A tryptophan in a loop between helices is the most distinctive residue at this site on a bacterial DUF465 domain-containing protein. Lysines and glutamates surround it, and the binder facing it is a 125-residue nanobody. Nothing here was tested at the bench: all structures and binding effects are computed.

Target sequence: MTSNHQQREQASPSFDELQASHRQYEQRLEELKKKAWLTPDEELEEKRLKKLKLQLNDQMASLRRAVS

Starting nanobody: QVQLQESGGGLVQAGGSLRLSCAASGHTSSIVSNGWFRQAPGKEREFVGAIKVGFGTLSYADSVKDRFTISRDNAKNTVYLEMNNLKPEDTAVYYCAARVAIPLGGGLEDFRHYWGQGTQVTVSS

Modelled complex:
Amino acid sequence: MTSNHQQREQASPSFDELQASHRQYEQRLEELKKKAWLTPDEELEEKRLKKLKLQLNDQMASLRRAVS
Amino acid sequence: QVQLQESGGGLVQAGGSLRLSCAASGHTSSIVSNGWFRQAPGKEREFVGAIKVGFGTLSYADSVKDRFTISRDNAKNTVYLEMNNLKPEDTAVYYCAARVAIPLGGGLEDFRHYWGQGTQVTVSS
Repeated sequence: MTSNHQQREQASPSFDELQASHRQYEQRLEELKKKAWLTPDEELEEKRLKKLKLQLNDQMASLRRAVS
Repeated sequence: QVQLQESGGGLVQAGGSLRLSCAASGHTSSIVSNGWFRQAPGKEREFVGAIKVGFGTLSYADSVKDRFTISRDNAKNTVYLEMNNLKPEDTAVYYCAARVAIPLGGGLEDFRHYWGQGTQVTVSS
């Protein structure tokens, strides 16, 4: 095992951390949505962010069920 | 599933103007934006500008900013490129492009690009 800093980097994220990431991805997706044409790299980024947002929604829903 | 046909190319003197048209047919309701690209001999295809369907958000390459104008007639499914103050460096084959959204379900989507056959623009000095 690594130092406390490295151990925290490998730990599961909290609900608040998931929410922060979700807001960050949403903000970036809104920026991309405003563009008239996306580069190939921006298209890949958009696709990746949408997938990550869905995964975050699932993770947050699972944490809510585990508490209730 | 989307077909694009450019028209309006030709020979024009430097300083002149030309308007290109690109008519779309097929499944045009899925088009989310239209783009114009150009390719000069021995060079890679380069972005000229684009327009988003709906709000009409515009984007232009720096080299054509303030000289070229893109517009779209939604009823005709036609996008235009108005080129003013043309220079010999603008000589190229101009391509119309469409970005088409393809729903995948679950809020996910993919995109496809469709291209016209191109129209030649030649600017003589």

Numbering runs sequentially along each chain, not by an antibody scheme. At the start, the tryptophan, target W37, rests against the binder's S33 (CDR1), F37 and F47 (framework), A50 (CDR2), and A97, R99 and H113 (CDR3). CDR3 also pairs with the target's helical E43, E46, K47 and K50. Each round makes substitutions in the parent sequence, the best binder so far, and is judged against it.

## Round 1: S33Y+E109Q

For binding to the target, S33Y+E109Q is predicted to be harmful. In the parent sequence, S33 lies against target W37 and hydrogen-bonds to the backbone of target A36, while E109 in CDR3 forms a salt bridge with target K50. The variant cannot be placed reliably. Tyrosine may crowd the loop and glutamine gives up a charge, but their effects cannot be separated.

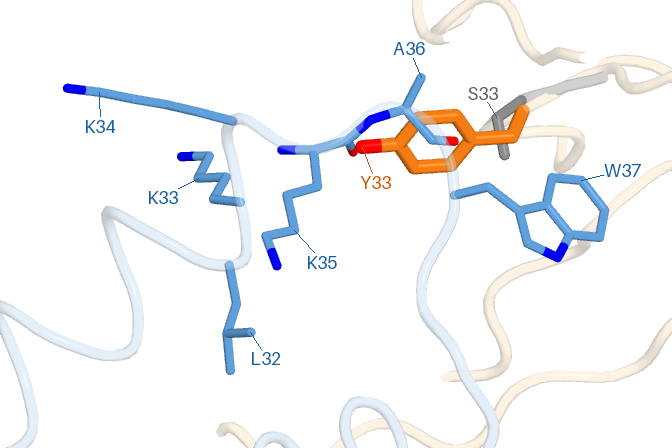
S33Y, overlaid on the earlier pose near target A36 and W37, with the old side chain gray, the new one orange and target residues blue. These views use one predicted model apiece and draw its polar contacts as dashes; only those that persist from model to model count as bonds in the text.

## Round 2: R99Y+G106H

Predicted affinity after R99Y+G106H is reduced. Binder R99 lies along target W37 and L38 and forms salt bridges with target E43 and E46, whereas G106, also in CDR3, only grazes target L54. No dependable pose emerges. Tyrosine cannot supply arginine's charge, and histidine may constrain a flexible loop, so either could be responsible.

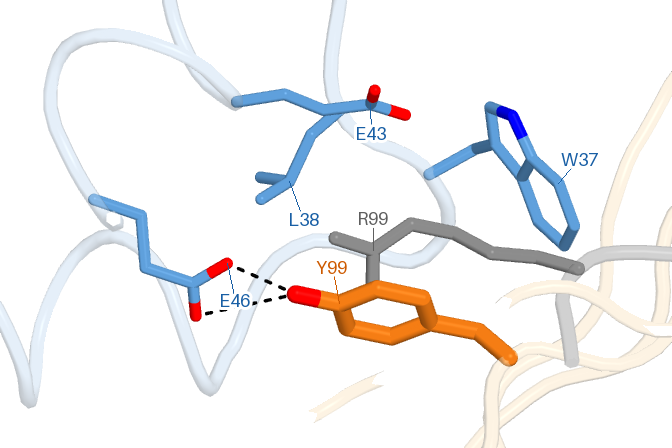
R99Y beside target W37, L38, E43 and E46.

## Round 3: R99G

The complex bearing R99G is predicted to be tighter than with the parent sequence. Glycine gives up the arginine's salt bridges and only brushes target W37, and the binder shifts. Binder S59 gains a hydrogen bond to the target's A36 backbone, E109 pairs with target K47, and F111 meets target P40. Binder S33 and K52 lose their hydrogen bonds to the target backbone, and L108 leaves target L54.

The benefit may come from the new pose as a whole, since glycine itself offers little contact. R99G is carried forward.

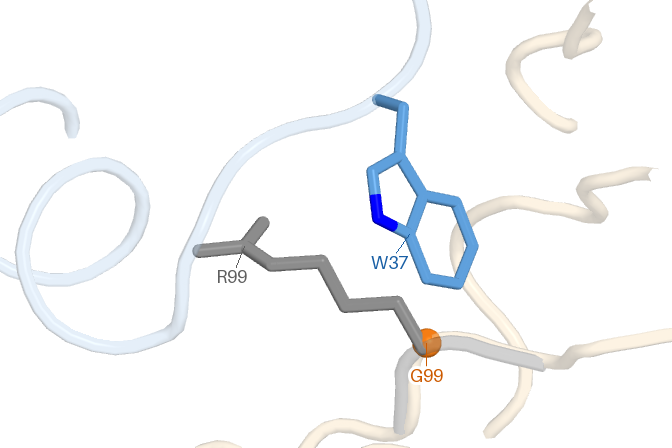
R99G near target W37, with the old binder overlaid on the new pose.

## Round 4: S33Y+A50L

With S33Y+A50L, predicted affinity is severely compromised. Binder S33 and A50 both sit against target W37, and A50 also touches target A36. The variant has no trustworthy pose. A plausible reading is that these small residues leave room for the tryptophan, and larger ones fill the space it needs.

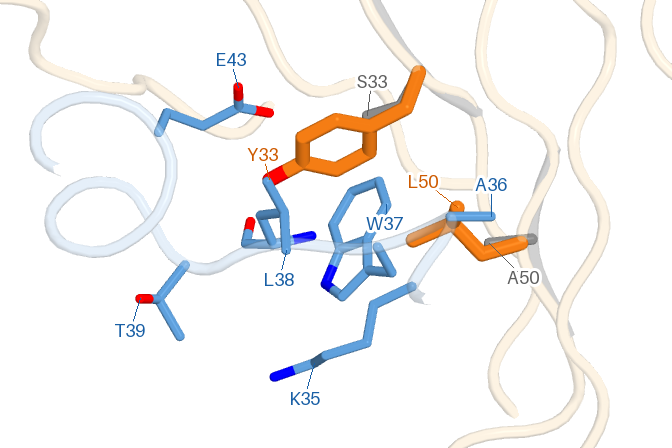
S33Y+A50L, overlaid on the earlier pose around target A36 and W37.

## Round 5: K52N+G54E

Compared with the parent sequence, K52N+G54E produces tighter predicted binding. In CDR2, K52 had touched target A36 and paired with target E43, while G54 had no stable contact. Now N52 hydrogen-bonds to the backbone of target K33 and K35, and E54 forms a salt bridge with K33.

The pose shifts again. Binder F55 settles against target K33 and K34, and T57 hydrogen-bonds to the K34 backbone, while the contacts that S59, E109 and F111 gained in round 3 disappear. A less positive CDR2 probably suits this lysine-rich stretch. Both substitutions are kept.

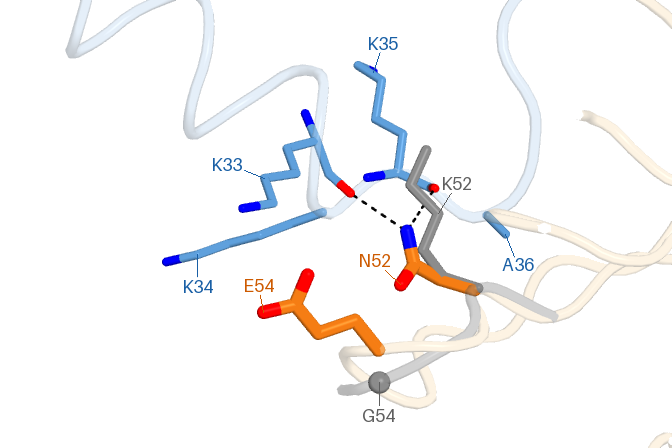
K52N+G54E beside target K33, K34 and K35, with the old binder overlaid on the new pose.

## Round 6: S33L+T57A

S33L+T57A is predicted to be very harmful to binding. Leucine adds bulk where binder S33 meets target W37, and alanine removes the hydroxyl from T57, which hydrogen-bonds to the target's K34 backbone. No reliable pose is found. Crowding, the lost bond or both could explain it.

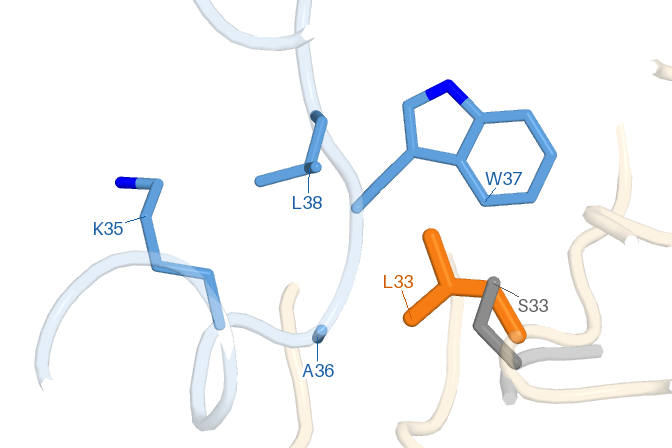
S33L beside target A36 and W37.

## Round 7: E54N+A97L

After E54N+A97L, modelled affinity is sharply reduced. Binder N54 loses the salt bridge to target K33, while L97 still contacts target W37, as alanine did. The contacts alone hardly explain so large a drop, though leucine may fit poorly in the tryptophan's pocket.

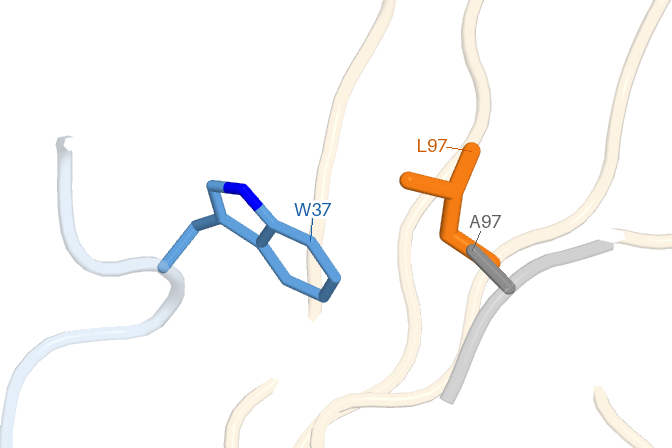
A97L against target W37.

## Round 8: G99R+E109S

The complex formed with G99R+E109S is expected to be tighter than its parent. The restored arginine again lies along target W37 and L38 and pairs with target E43 and E46. Binder S109 replaces the salt bridge to target K50 with a hydrogen bond from its own backbone. Binder S33 regains its bond to the target's A36 backbone, F111 moves from target E43 to E46, and L108 loses contact with target K51.

Removing this arginine was favorable in round 3, so its value may depend on its surroundings, which now include a changed CDR2 and S109. Both substitutions enter the parent sequence.

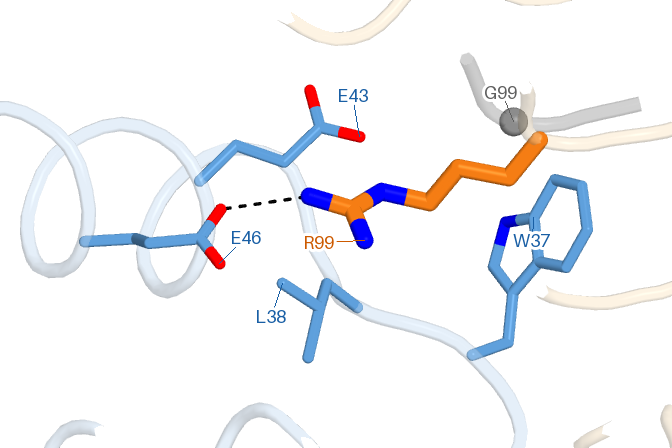
G99R among target W37, L38, E43 and E46.

## Round 9: V32L+F111V

Predicted affinity for V32L+F111V ranks as improved. Binder position 32, in CDR1, has no lasting target contact with either side chain. F111 had rested on target E46, whereas valine only skims target E43 and E46, and binder S109 gains a hydrogen bond to target K50. A smaller residue may let CDR3 settle against the charged helix, although an indirect effect of L32 is possible. Both are retained.

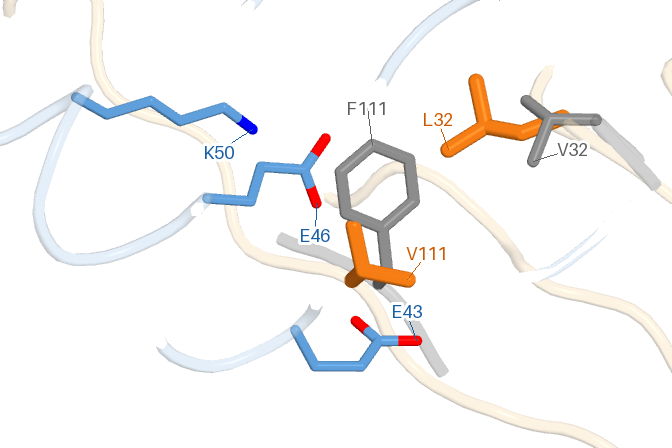
V32L+F111V, with target E43, E46 and K50.

## Round 10: G35I+V111Y

Relative to the parent sequence, G35I+V111Y produces much looser predicted binding. Binder Y111 hydrogen-bonds to target E46 and K50 and lies against E46 and K47. I35, in CDR1, touches target W37 only lightly, as glycine did. However, binder A50, A97 and R99 all lose their packing on W37. Either larger side chain could be displacing the tryptophan, and the new contacts on the helix apparently do not compensate.

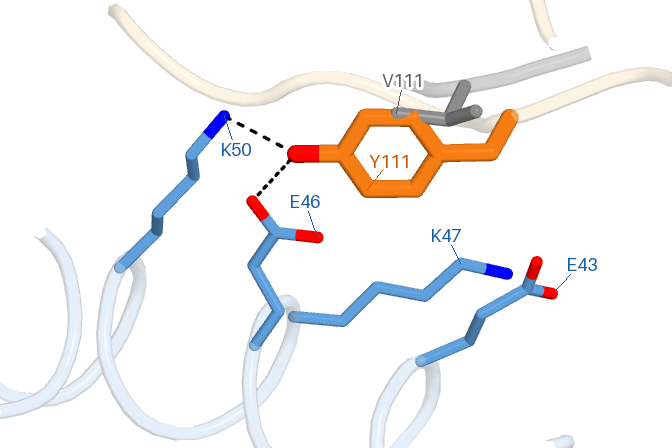
V111Y beside target E43, E46, K47 and K50.

## Round 11: E54P+R99L

For target binding, E54P+R99L is computed to be detrimental. Binder L99 keeps the contact with target W37 and L38 but cannot form salt bridges with E43 and E46. P54 loses the pairing with target K33, and binder H113 gains packing on target E43. Nonpolar contact at 99 may be insufficient in this pose, though proline could also distort CDR2.

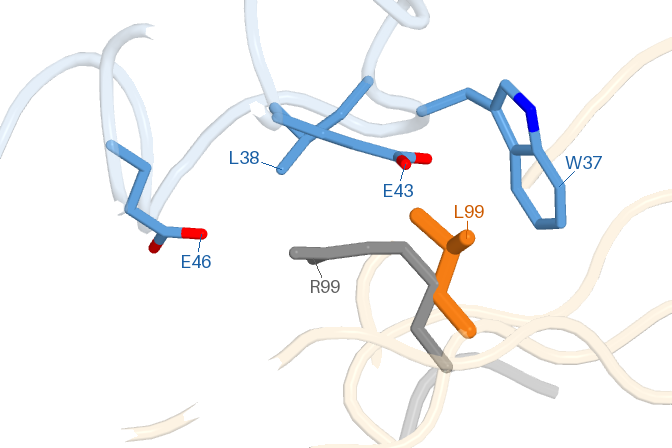
R99L beside target W37, L38, E43 and E46.

## Round 12: S109G

Predicted affinity after S109G is essentially unchanged. The hydrogen bond to target K50 gives way to a faint contact, and binder D110 loses its salt bridge to target K47. These polar contacts seem to contribute little, perhaps because water competes for them. The parent sequence keeps S109.

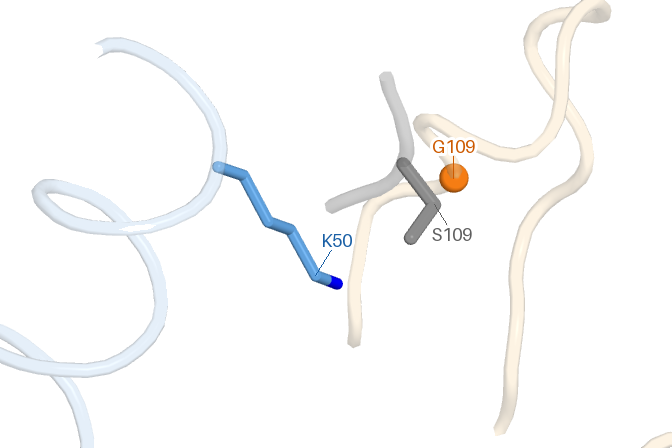
S109G near target K50.

## Round 13: E54D+S59A

The modelled complex with E54D+S59A is likely no different in strength from its parent. The shorter aspartate keeps the negative charge but has no steady contact with target K33. Binder position 59 only grazes target A36, whether serine or alanine. The direct salt bridge from E54 therefore looks dispensable, at least while an acid remains nearby. Neither substitution is adopted.

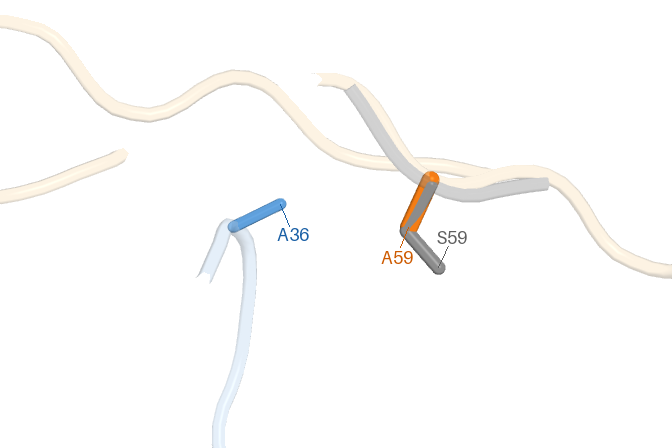
S59A near target A36.

## Round 14: S33E+N52D

S33E+N52D leaves predicted affinity severely compromised. Binder S33 and N52 both hydrogen-bond to the target backbone, at A36 and at K33 and K35 respectively, and the variant yields no credible pose. Carboxylates cannot donate hydrogen bonds to backbone carbonyls, and glutamate also brings bulk and charge next to target W37. Nearby lysines, it seems, do not make an acid welcome everywhere.

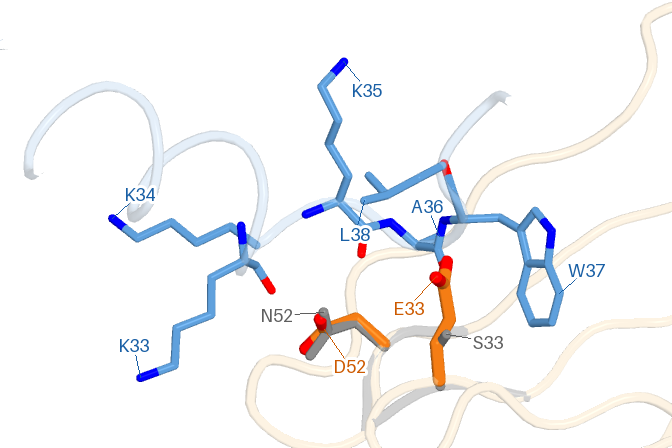
S33E+N52D, overlaid on the earlier pose along target K33 to L38.

## Round 15: E54L+L58G

Against the parent sequence, E54L+L58G gives looser predicted binding. Leucine at binder position 54 loses the salt bridge to target K33, while position 58 stays in marginal contact with target A36. Given round 13, the lost negative charge may matter more than the bridge itself. Glycine might also destabilize the end of CDR2.

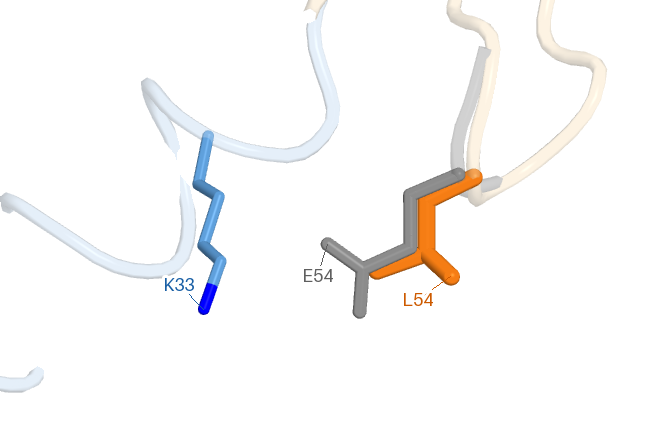
E54L near target K33.

## Round 16: A50N+F55V

A50N+F55V is predicted to harm binding greatly. Binder A50 fits against target A36 and W37, and F55 covers target K33 and K34. The variant cannot be positioned with confidence. Asparagine puts a larger, polar group beside the tryptophan, and valine offers the lysine side chains less surface, so both are plausible causes.

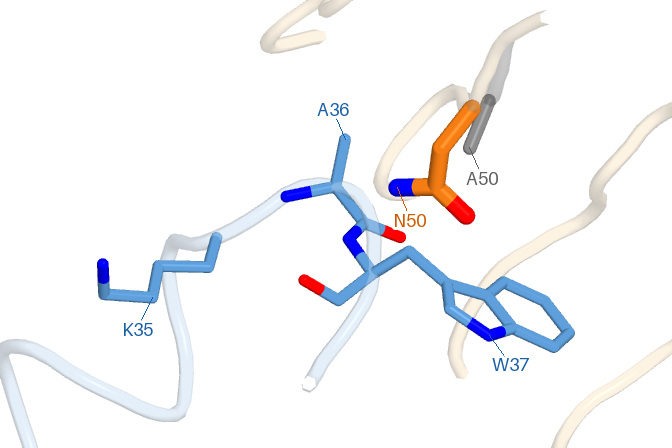
A50N, overlaid on the earlier pose beside target K35, A36 and W37.

## What the target favors

The best design comes from round 9 and carries V32L+K52N+G54E+E109S+F111V, with R99 removed and later restored. Its predicted binding is far better than that of the starting nanobody, and its modelled interface is moderately confident.

Final nanobody: QVQLQESGGGLVQAGGSLRLSCAASGHTSSILSNGWFRQAPGKEREFVGAINVEFGTLSYADSVKDRFTISRDNAKNTVYLEMNNLKPEDTAVYYCAARVAIPLGGGLSDVRHYWGQGTQVTVSS

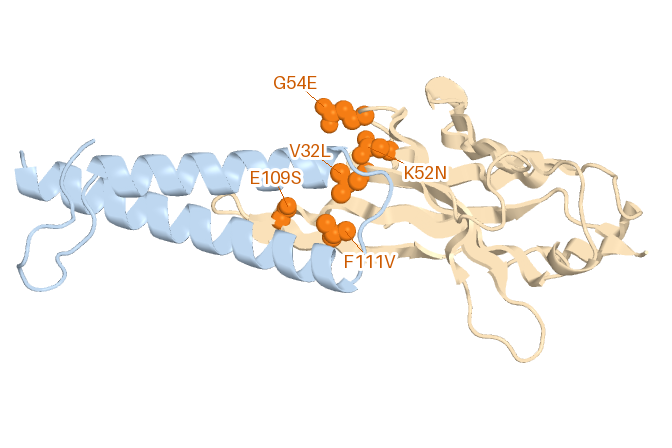
The final complex, with the target pale blue, the binder pale orange and side chains that differ from the start as orange spheres.

The predictions favor a roomy pocket for target W37, lined by the binder's aromatic F37, F47 and H113 and its small S33, G35, A50 and A97. Every variant that enlarges one of those small residues fares worse, although each also carries a second substitution.

Along target K33 to K35, they favor neutral hydrogen-bonding side chains at binder positions 52 and 57, an aromatic at 55 and an acid at 54. Facing target E43 and E46, arginine at 99 suits the final pose, together with a compact residue at 111, while 109 tolerates serine or glycine. The changes to avoid are bulk around the tryptophan, acids at the positions that read the target backbone, and new helix contacts that come at the expense of packing on W37.